# Side-chain swaps in an antibody Fv against an NMDAR2C-annotated target

Target, a bacterial sequence annotated as N-methyl-D-aspartate receptor subunit NMDAR2C: MPNVVQWRQLWTRLGVGKPDAALFERLIACYSEPHRRYHTVRHLDECFGKLEELRTEANHPEEVVELALWFHDAVYDTRRQDNEAKSAEWARATARAANLAAAVGQRVQRLIMATCHDAKPKEPDEKVLVDVDLSILGESAERFDEYEDQVREEYSWVPDDVFWKKRREILKRFLERAAIFNTRKFIQAYEARARANLERSIKRRGV

Starting antibody Fv: VH: QVQLVQSGAEVKKPGASVKVSCETSGYISISDTISWVRQAPGHGLEWMGWINIDYGVANYAQKLQGRVTMTTDTSTSTAYMELRSLRSDDTAVYYCARFSVEKGAFDYWGQGTLVTVSS VL: DIQMTQSPSSVSASVGDRVTITCRASQGVDNFLAWFQHKPGKAPKLLIYAVSKLESGVPSRFSGSGSGTDFTLTISSLQPEDFATYYCQQSYGGTITFGQGTRLEIK

Backbone model:
Amino acid sequence: MPNVVQWRQLWTRLGVGKPDAALFERLIACYSEPHRRYHTVRHLDECFGKLEELRTEANHPEEVVELALWFHDAVYDTRRQDNEAKSAEWARATARAANLAAAVGQRVQRLIMATCHDAKPKEPDEKVLVDVDLSILGESAERFDEYEDQVREEYSWVPDDVFWKKRREILKRFLERAAIFNTRKFIQAYEARARANLERSIKRRGV
Amino acid sequence: QVQLVQSGAEVKKPGASVKVSCETSGYISISDTISWVRQAPGHGLEWMGWINIDYGVANYAQKLQGRVTMTTDTSTSTAYMELRSLRSDDTAVYYCARFSVEKGAFDYWGQGTLVTVSS
Amino acid sequence: DIQMTQSPSSVSASVGDRVTITCRASQGVDNFLAWFQHKPGKAPKLLIYAVSKLESGVPSRFSGSGSGTDFTLTISSLQPEDFATYYCQQSYGGTITFGQGTRLEIK
């Protein structure tokens, strides 16, 4: 599970001698918010597990991708359309406050913005982070169905027909790609199961 | 099955502090929280704050900011609530309750702890 | 914080009556709304979560409805064990608040 030791080690690898323990607590509080069902500490834990599977795929020091992962869902309100932008702004401001090079903050911001999933990532580190965030699609049928129910509950204010129509459109766009995942390792490990999960979801929602 | 067992009743003088324990057993997700809720005589339920028991990270009701501290001991699966600078209107039954991420609700409650503040 | 206002403050009813309790939020809380029963000397008991979902072991005479800012708990046929105080509770965002309670008394 994500913990303060992991947090301190990340900042040490980034060259920061005194990690901000209060910031760690603020992030955990965000991921503990009562309106969250999927976008919780559990999601963060699952993502760090998946990141370990891709450590050797990153071109940059993996600590920049890891920092981006900590922040990628830190701001989460389903009624907003700028959650990723606000999360990215927070991460960039944090990097600046810690006296990291401006290029590091800009890279973290760009990595988080890639999790909007509106285009295929091109950079190796973007591919890693996007695949980690999408890895839920390639989980067991039971975990995938649970994830969909959790997201449905987070969007409870949206009428059922509107929600599932939009969801179905999103899932169909992923299926239209030659590959859902962007790294060779995740294509080999998860692509077939992800396609089966998405096809099953589209079929279930056709009623 | 989740169970929450609280420490026993306390009598305190104004200006003192009280620390109530809530020992948890059974499965609690790393995303679930424990809340503290109190009820003063003749009053309704008042939420005091929550704590993520695995991380020891808390969020407090605005009214109680500065007077309340919530902590955990992961080795004993125990949550604690400490209320400082006690006043007579802090006399209440104090409950701990598990907030289930799955349900979005408090599905398990402790038995309650009466704290009496009298001069 | 989101204010939760219950109505009525108290209701006097007989066994077999239908009872309706309402709860209004100061802003939208989506489906992050629950109902609790509380009897003297006992811990509060969850009745309804997510507006309308019945907690395991709760009798089907209890039901919840509503959306946005306006919510209702209904007891379709009041039983002797239902005399208690009832609370709505919201969990939208980072804080949690309860309504002030509705006391249900024997007529």

The site spans helices and loops. The heavy chain meets the target's N-terminus and the stretch from Phe24 to Asp45, while the light chain reaches target Pro34, His35, Arg37, Arg79 and Glu153 to Trp157. Numbering is sequential along each chain, and each variant is built on and compared with the best design so far. All structures and binding effects are computed rather than measured.

## Variant 1

Heavy-chain S31E with light-chain D30S and G93L is predicted to improve binding, and all three swaps are kept. Heavy-chain Glu31 retains a hydrogen bond to target Thr40 and rests against Arg42 instead of bonding to its backbone. Light-chain Ser30 trades a salt bridge with target Arg79 for hydrogen bonds to Ser156 and Trp157. Light-chain Leu93 adds packing on target Asp77 and a backbone hydrogen bond to His35. The individual contributions cannot be separated.

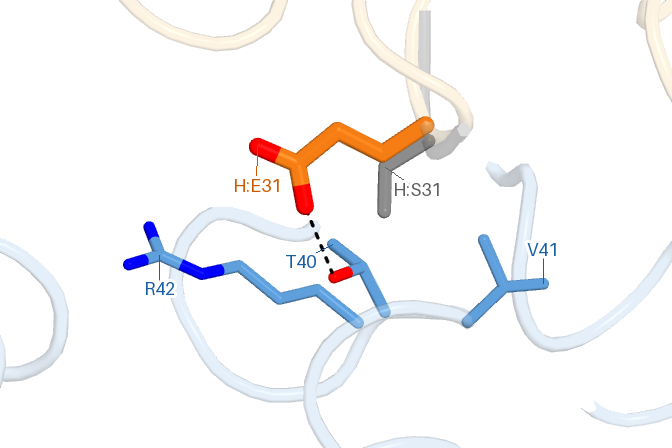
Heavy-chain S31E beside target Thr40, Val41 and Arg42, with the old side chain gray, the new one orange and target residues blue. In every panel, a dashed line is a polar contact in that particular model; the text counts only contacts that most of the models share.

## Variant 2

For heavy-chain Y55R with light-chain G94D, the predicted effect is strongly negative. The complex cannot be modelled reliably. Heavy-chain Tyr55 lies against target Pro2, Phe24, Ile28 and Val41, a nonpolar patch that probably suits arginine poorly, although the new light-chain charge may also matter.

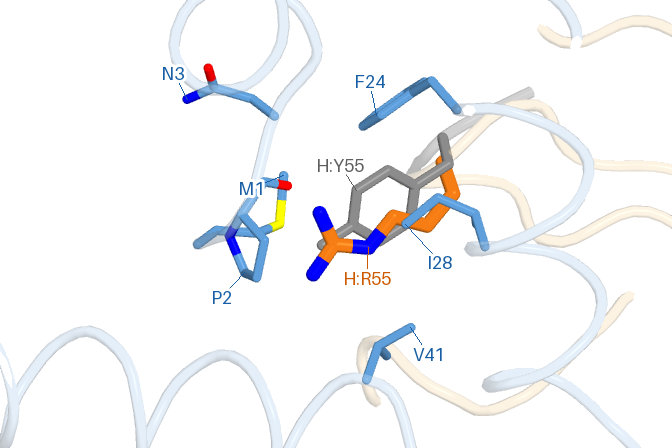
Heavy-chain Y55R, overlaid on the earlier pose, near target Pro2, Phe24, Ile28 and Val41.

## Variant 3

Heavy-chain E31S and V101L leave predicted binding essentially unchanged and are not adopted. Ser31 only grazes target Thr40 and Arg42. Leu101 loses valine's packing on target Arg37 but preserves the backbone hydrogen bond, which needs no particular side chain.

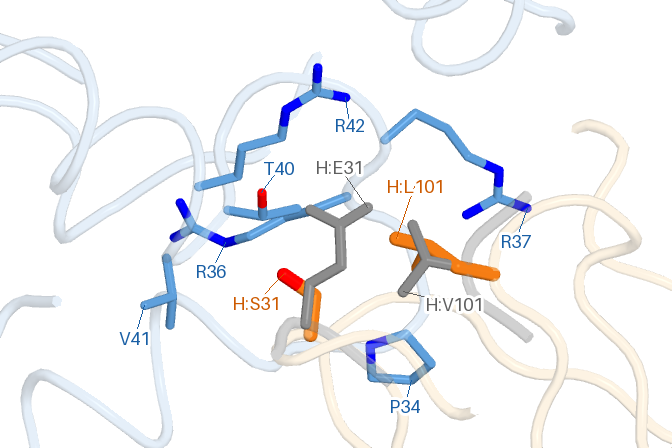
Heavy-chain V101L and E31S near target Arg37, Thr40 and Arg42.

## Variant 4

Heavy-chain G104I is computed to be unfavorable. Isoleucine packs against target Arg37, which glycine hardly reaches, but light-chain Phe32 loses that arginine and heavy-chain Ile30 loses target Val41. The added bulk seems to displace existing contacts.

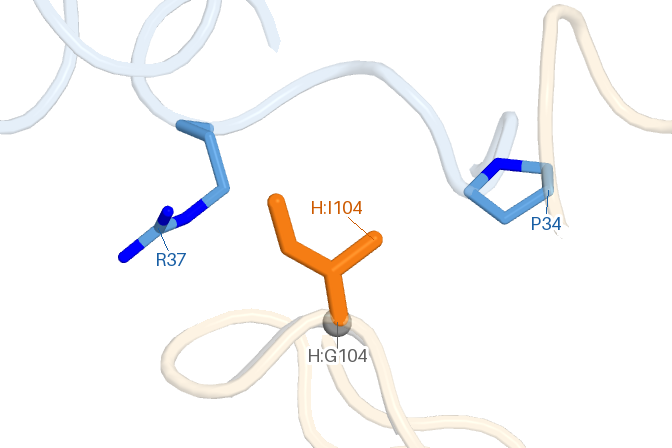
Heavy-chain G104I beside target Pro34 and Arg37.

## Variant 5

Heavy-chain E102S has a positive predicted effect and is carried forward. Both side chains make only marginal contact with target Arg37, so the contacts do not explain the gain.

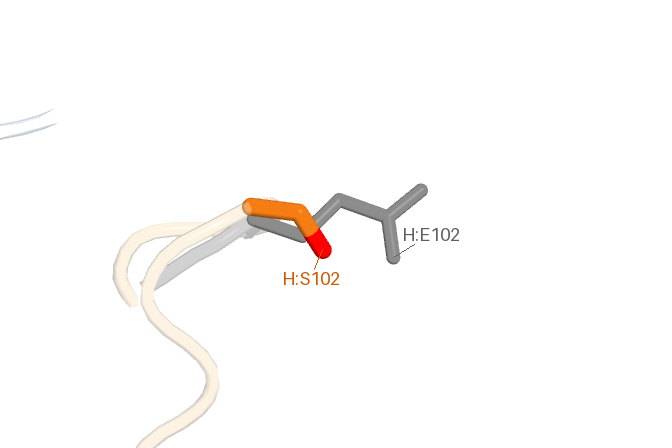
Heavy-chain E102S, with no target residue close enough to draw.

## Variant 6

Heavy-chain F99A is predicted to impair binding severely. Phenylalanine packs on target Pro34, whereas alanine makes no lasting contact and may leave a gap. Light-chain Asn31 also loses its hydrogen bond to target Glu153.

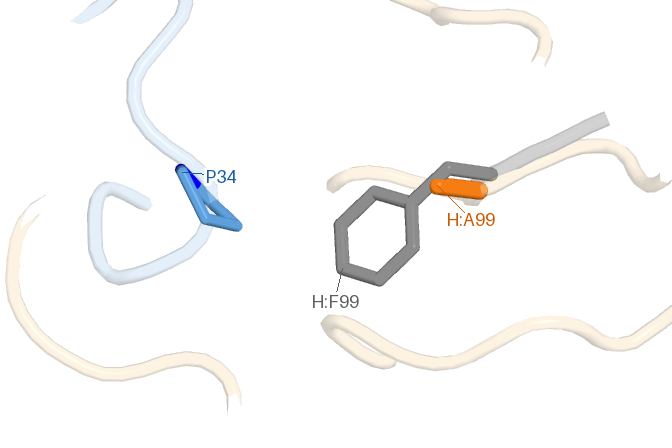
Heavy-chain F99A beside target Pro34.

## Variant 7

The swap T33D in the heavy chain is computed to be highly unfavorable. No trustworthy pose emerges. Threonine only brushes target Ser32, so lost contacts explain little; a charge may be hard to accommodate here.

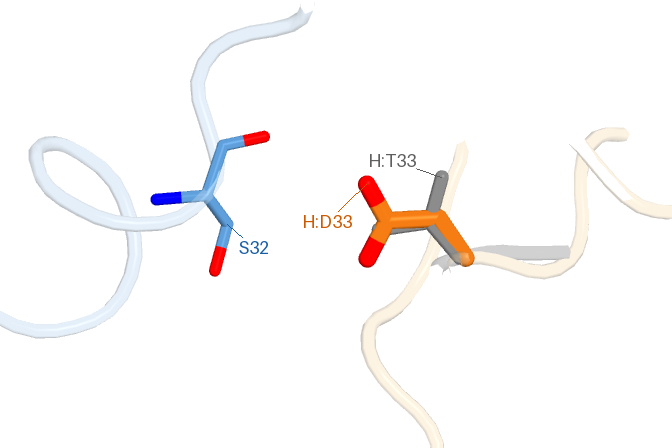
Heavy-chain T33D, overlaid on the earlier pose, near target Ser32.

## Variant 8

Together, heavy-chain A105P and light-chain Y92D are computed to be favorable, and both stay. Light-chain Asp92 replaces tyrosine's hydrogen bond and packing on target Arg79 with a salt bridge. Light-chain Phe32 gains contact with target Glu153, while light-chain Ser30 and Asn31 lose hydrogen bonds. The charge pair is a plausible benefit, but heavy-chain Pro105, though out of steady contact, could stiffen its loop.

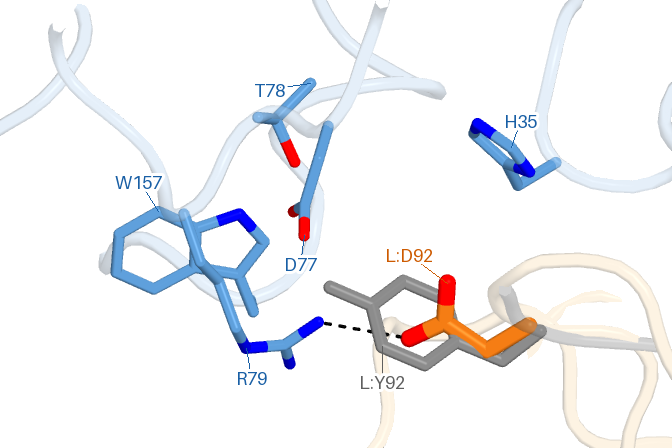
Light-chain Y92D near target Asp77, Thr78 and Arg79.

## Variant 9

Heavy-chain D54N and F99N are predicted to improve binding and are retained. Asn54 just reaches target Met1, and Asn99 touches Pro34 more lightly than phenylalanine does. Heavy-chain Trp50 now packs on that proline, and light-chain Val29 and Asn31 pick up target Arg79 and His35, respectively. Heavy-chain position 99 evidently need not be aromatic in this setting; asparagine may fill space that alanine cannot.

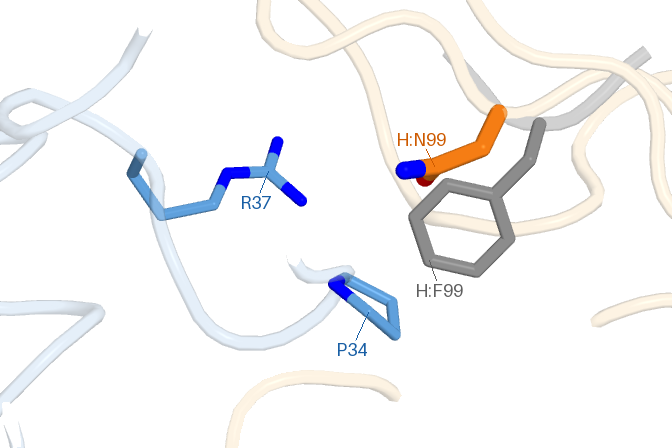
Heavy-chain F99N beside target Pro34 and Arg37.

## Variant 10

The predicted effect of heavy-chain E31S with light-chain S30D is sharply negative. Both starting residues recover their old interactions, including the salt bridge from light-chain Asp30 to target Arg79, but the three packing contacts gained by neighbors in variant 9 disappear. Since E31S is tolerated in variant 3, Asp30 is the likelier cause, perhaps competing with light-chain Asp92 for the arginine.

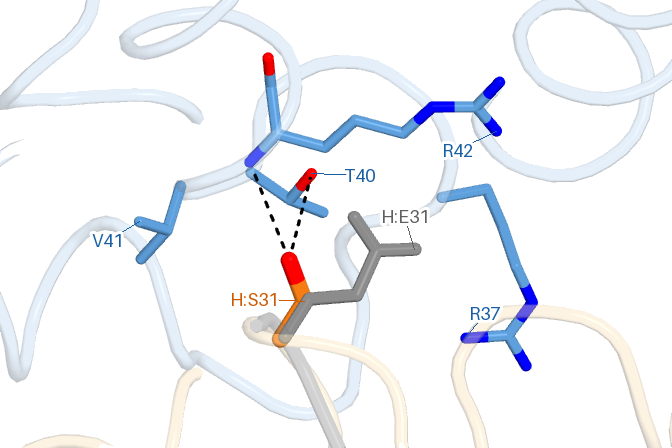
Heavy-chain E31S near target Thr40, Val41 and Arg42.

## Variant 11

Heavy-chain Y55V with N99E is predicted to impair binding greatly. The binding mode becomes uncertain. Valine is nonpolar but probably too short to span tyrosine's patch, and it cannot supply the side-chain hydrogen bond to the target Pro2 backbone. The added charge at heavy-chain position 99 may share responsibility.

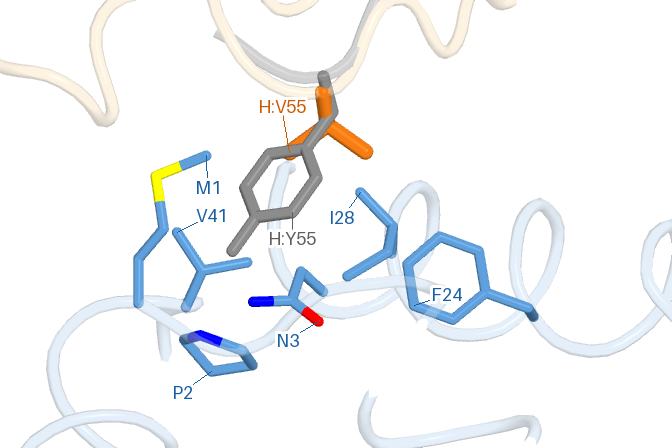
Heavy-chain Y55V, overlaid on the earlier pose, near target Pro2, Phe24, Ile28 and Val41.

## Variant 12

Light-chain V51I is computed to be favorable and joins the design. Valine packs on target Ser156, while isoleucine only skims Ser156 and Trp157. Light-chain Leu93 gains packing on target His35, but contacts with Thr40, Arg79 and Pro34 are lost elsewhere, leaving the benefit without a clear explanation.

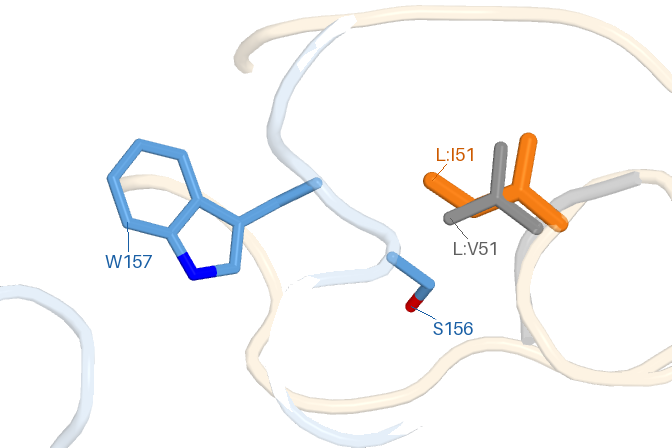
Light-chain V51I beside target Ser156 and Trp157.

## Variant 13

For light-chain S30M, the predicted effect is strongly negative. Methionine packs on target Arg79 and Trp157, where serine has little contact. However, heavy-chain Val101 and Lys103 lose backbone hydrogen bonds to target Arg37, and light-chain Val29 loses one to Arg79. As with aspartate, a larger residue here may push the antibody out of register.

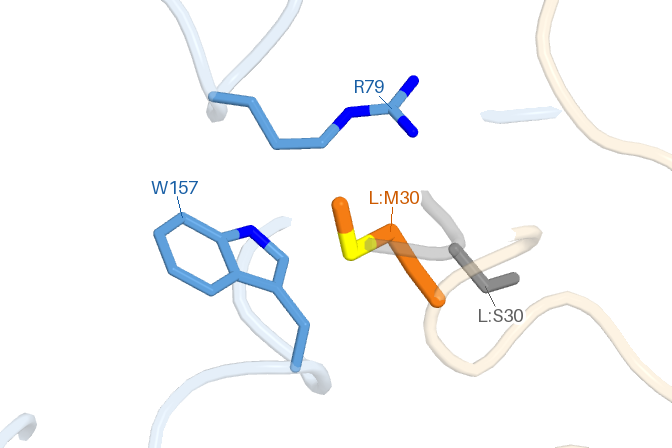
Light-chain S30M beside target Arg79 and Trp157.

## Variant 14

Heavy-chain V57W with light-chain L93D and G94Y is computed to be very unfavorable. No dependable pose is found. Tryptophan may crowd the target helix where valine fits against Glu25, Ile28 and Ala29. Aspartate would bring a like charge toward target Asp77, and tyrosine adds bulk near Glu33 and Pro34. Any of these could be responsible.

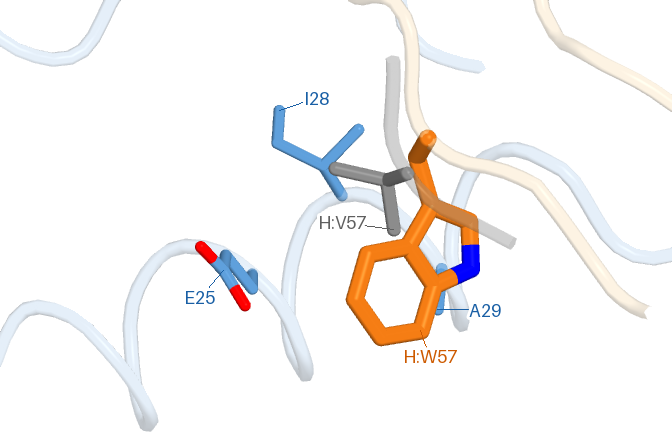
Heavy-chain V57W near target Glu25, Ile28 and Ala29.

## Variant 15

Heavy-chain I30L and S100R are predicted to impair binding substantially. Isoleucine packs on target Met1, Val41, Arg42 and Asp45, but leucine keeps only Met1, and heavy-chain Glu31 loses its bond to target Thr40. Heavy-chain Arg100 finds no stable partner and may be repelled by target Arg37.

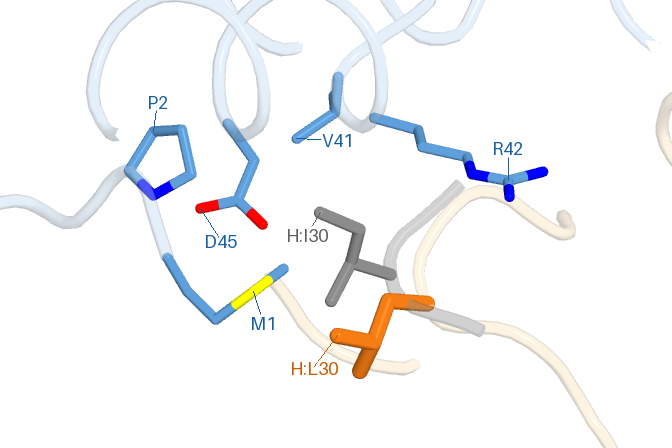
Heavy-chain I30L near target Met1, Val41, Arg42 and Asp45.

## Variant 16

Light-chain K53F with D92E has a negative predicted effect. The salt bridges to target Glu153 and Arg79 both vanish. Phenylalanine offers little contact in return, and the longer glutamate carries its charge close to target Asp77.

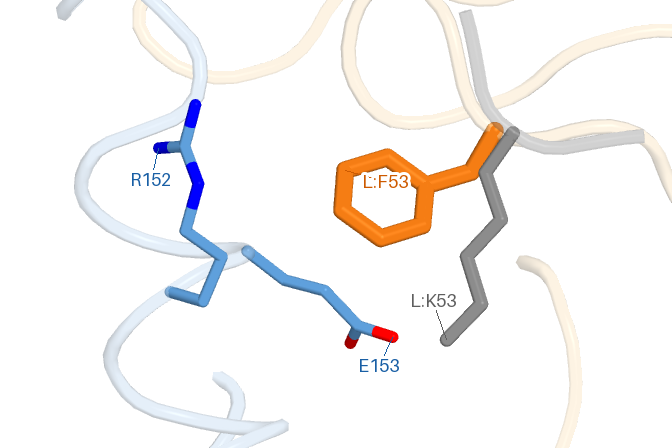
Light-chain K53F beside target Arg152 and Glu153.

## Final design

Variant 12 is the best overall, with a confidently modelled interface and much better predicted binding than the start. It carries heavy-chain S31E, D54N, F99N, E102S and A105P, and light-chain D30S, V51I, Y92D and G93L.

Final sequence: VH: QVQLVQSGAEVKKPGASVKVSCETSGYISIEDTISWVRQAPGHGLEWMGWININYGVANYAQKLQGRVTMTTDTSTSTAYMELRSLRSDDTAVYYCARNSVSKGPFDYWGQGTLVTVSS VL: DIQMTQSPSSVSASVGDRVTITCRASQGVSNFLAWFQHKPGKAPKLLIYAISKLESGVPSRFSGSGSGTDFTLTISSLQPEDFATYYCQQSDLGTITFGQGTRLEIK

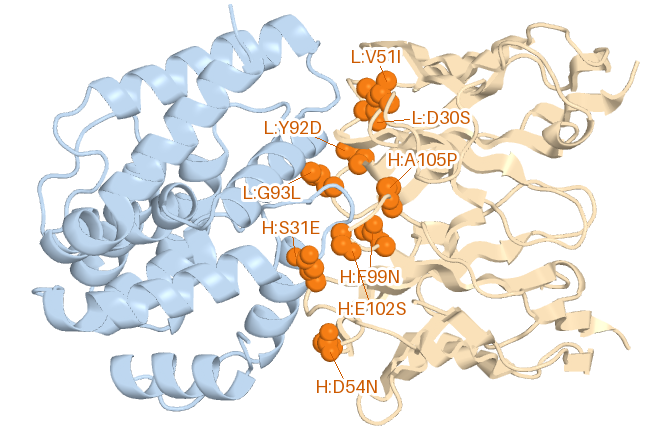
The final complex, with the target pale blue, the antibody pale orange and changed side chains as orange spheres.

## What the predictions favor

On the heavy chain, the predictions favor well-fitted nonpolar side chains: Tyr55 across the target's Pro2, Phe24, Ile28 and Val41 patch, Val57 and Trp50 along the helix, and Ile30 against Val41 and Arg42. Heavy-chain Glu31 and Asn52 hydrogen-bond to target Thr40 and Ser32, while the backbone of heavy-chain residues 101 and 103 holds target Arg37.

On the light chain, they favor Lys53 opposite target Glu153, a short acid at 92 opposite Arg79, Leu93 and Phe32 around His35, and a small serine at 30. Several of these preferences rest on combined swaps or on contacts alone.

The predictions argue against extra bulk at light-chain 30 or heavy-chain 104, aspartate at heavy-chain 33, alanine at heavy-chain 99 and, less certainly, acids that reach toward target Asp77. A new contact is a poor bargain when it costs those of neighboring residues.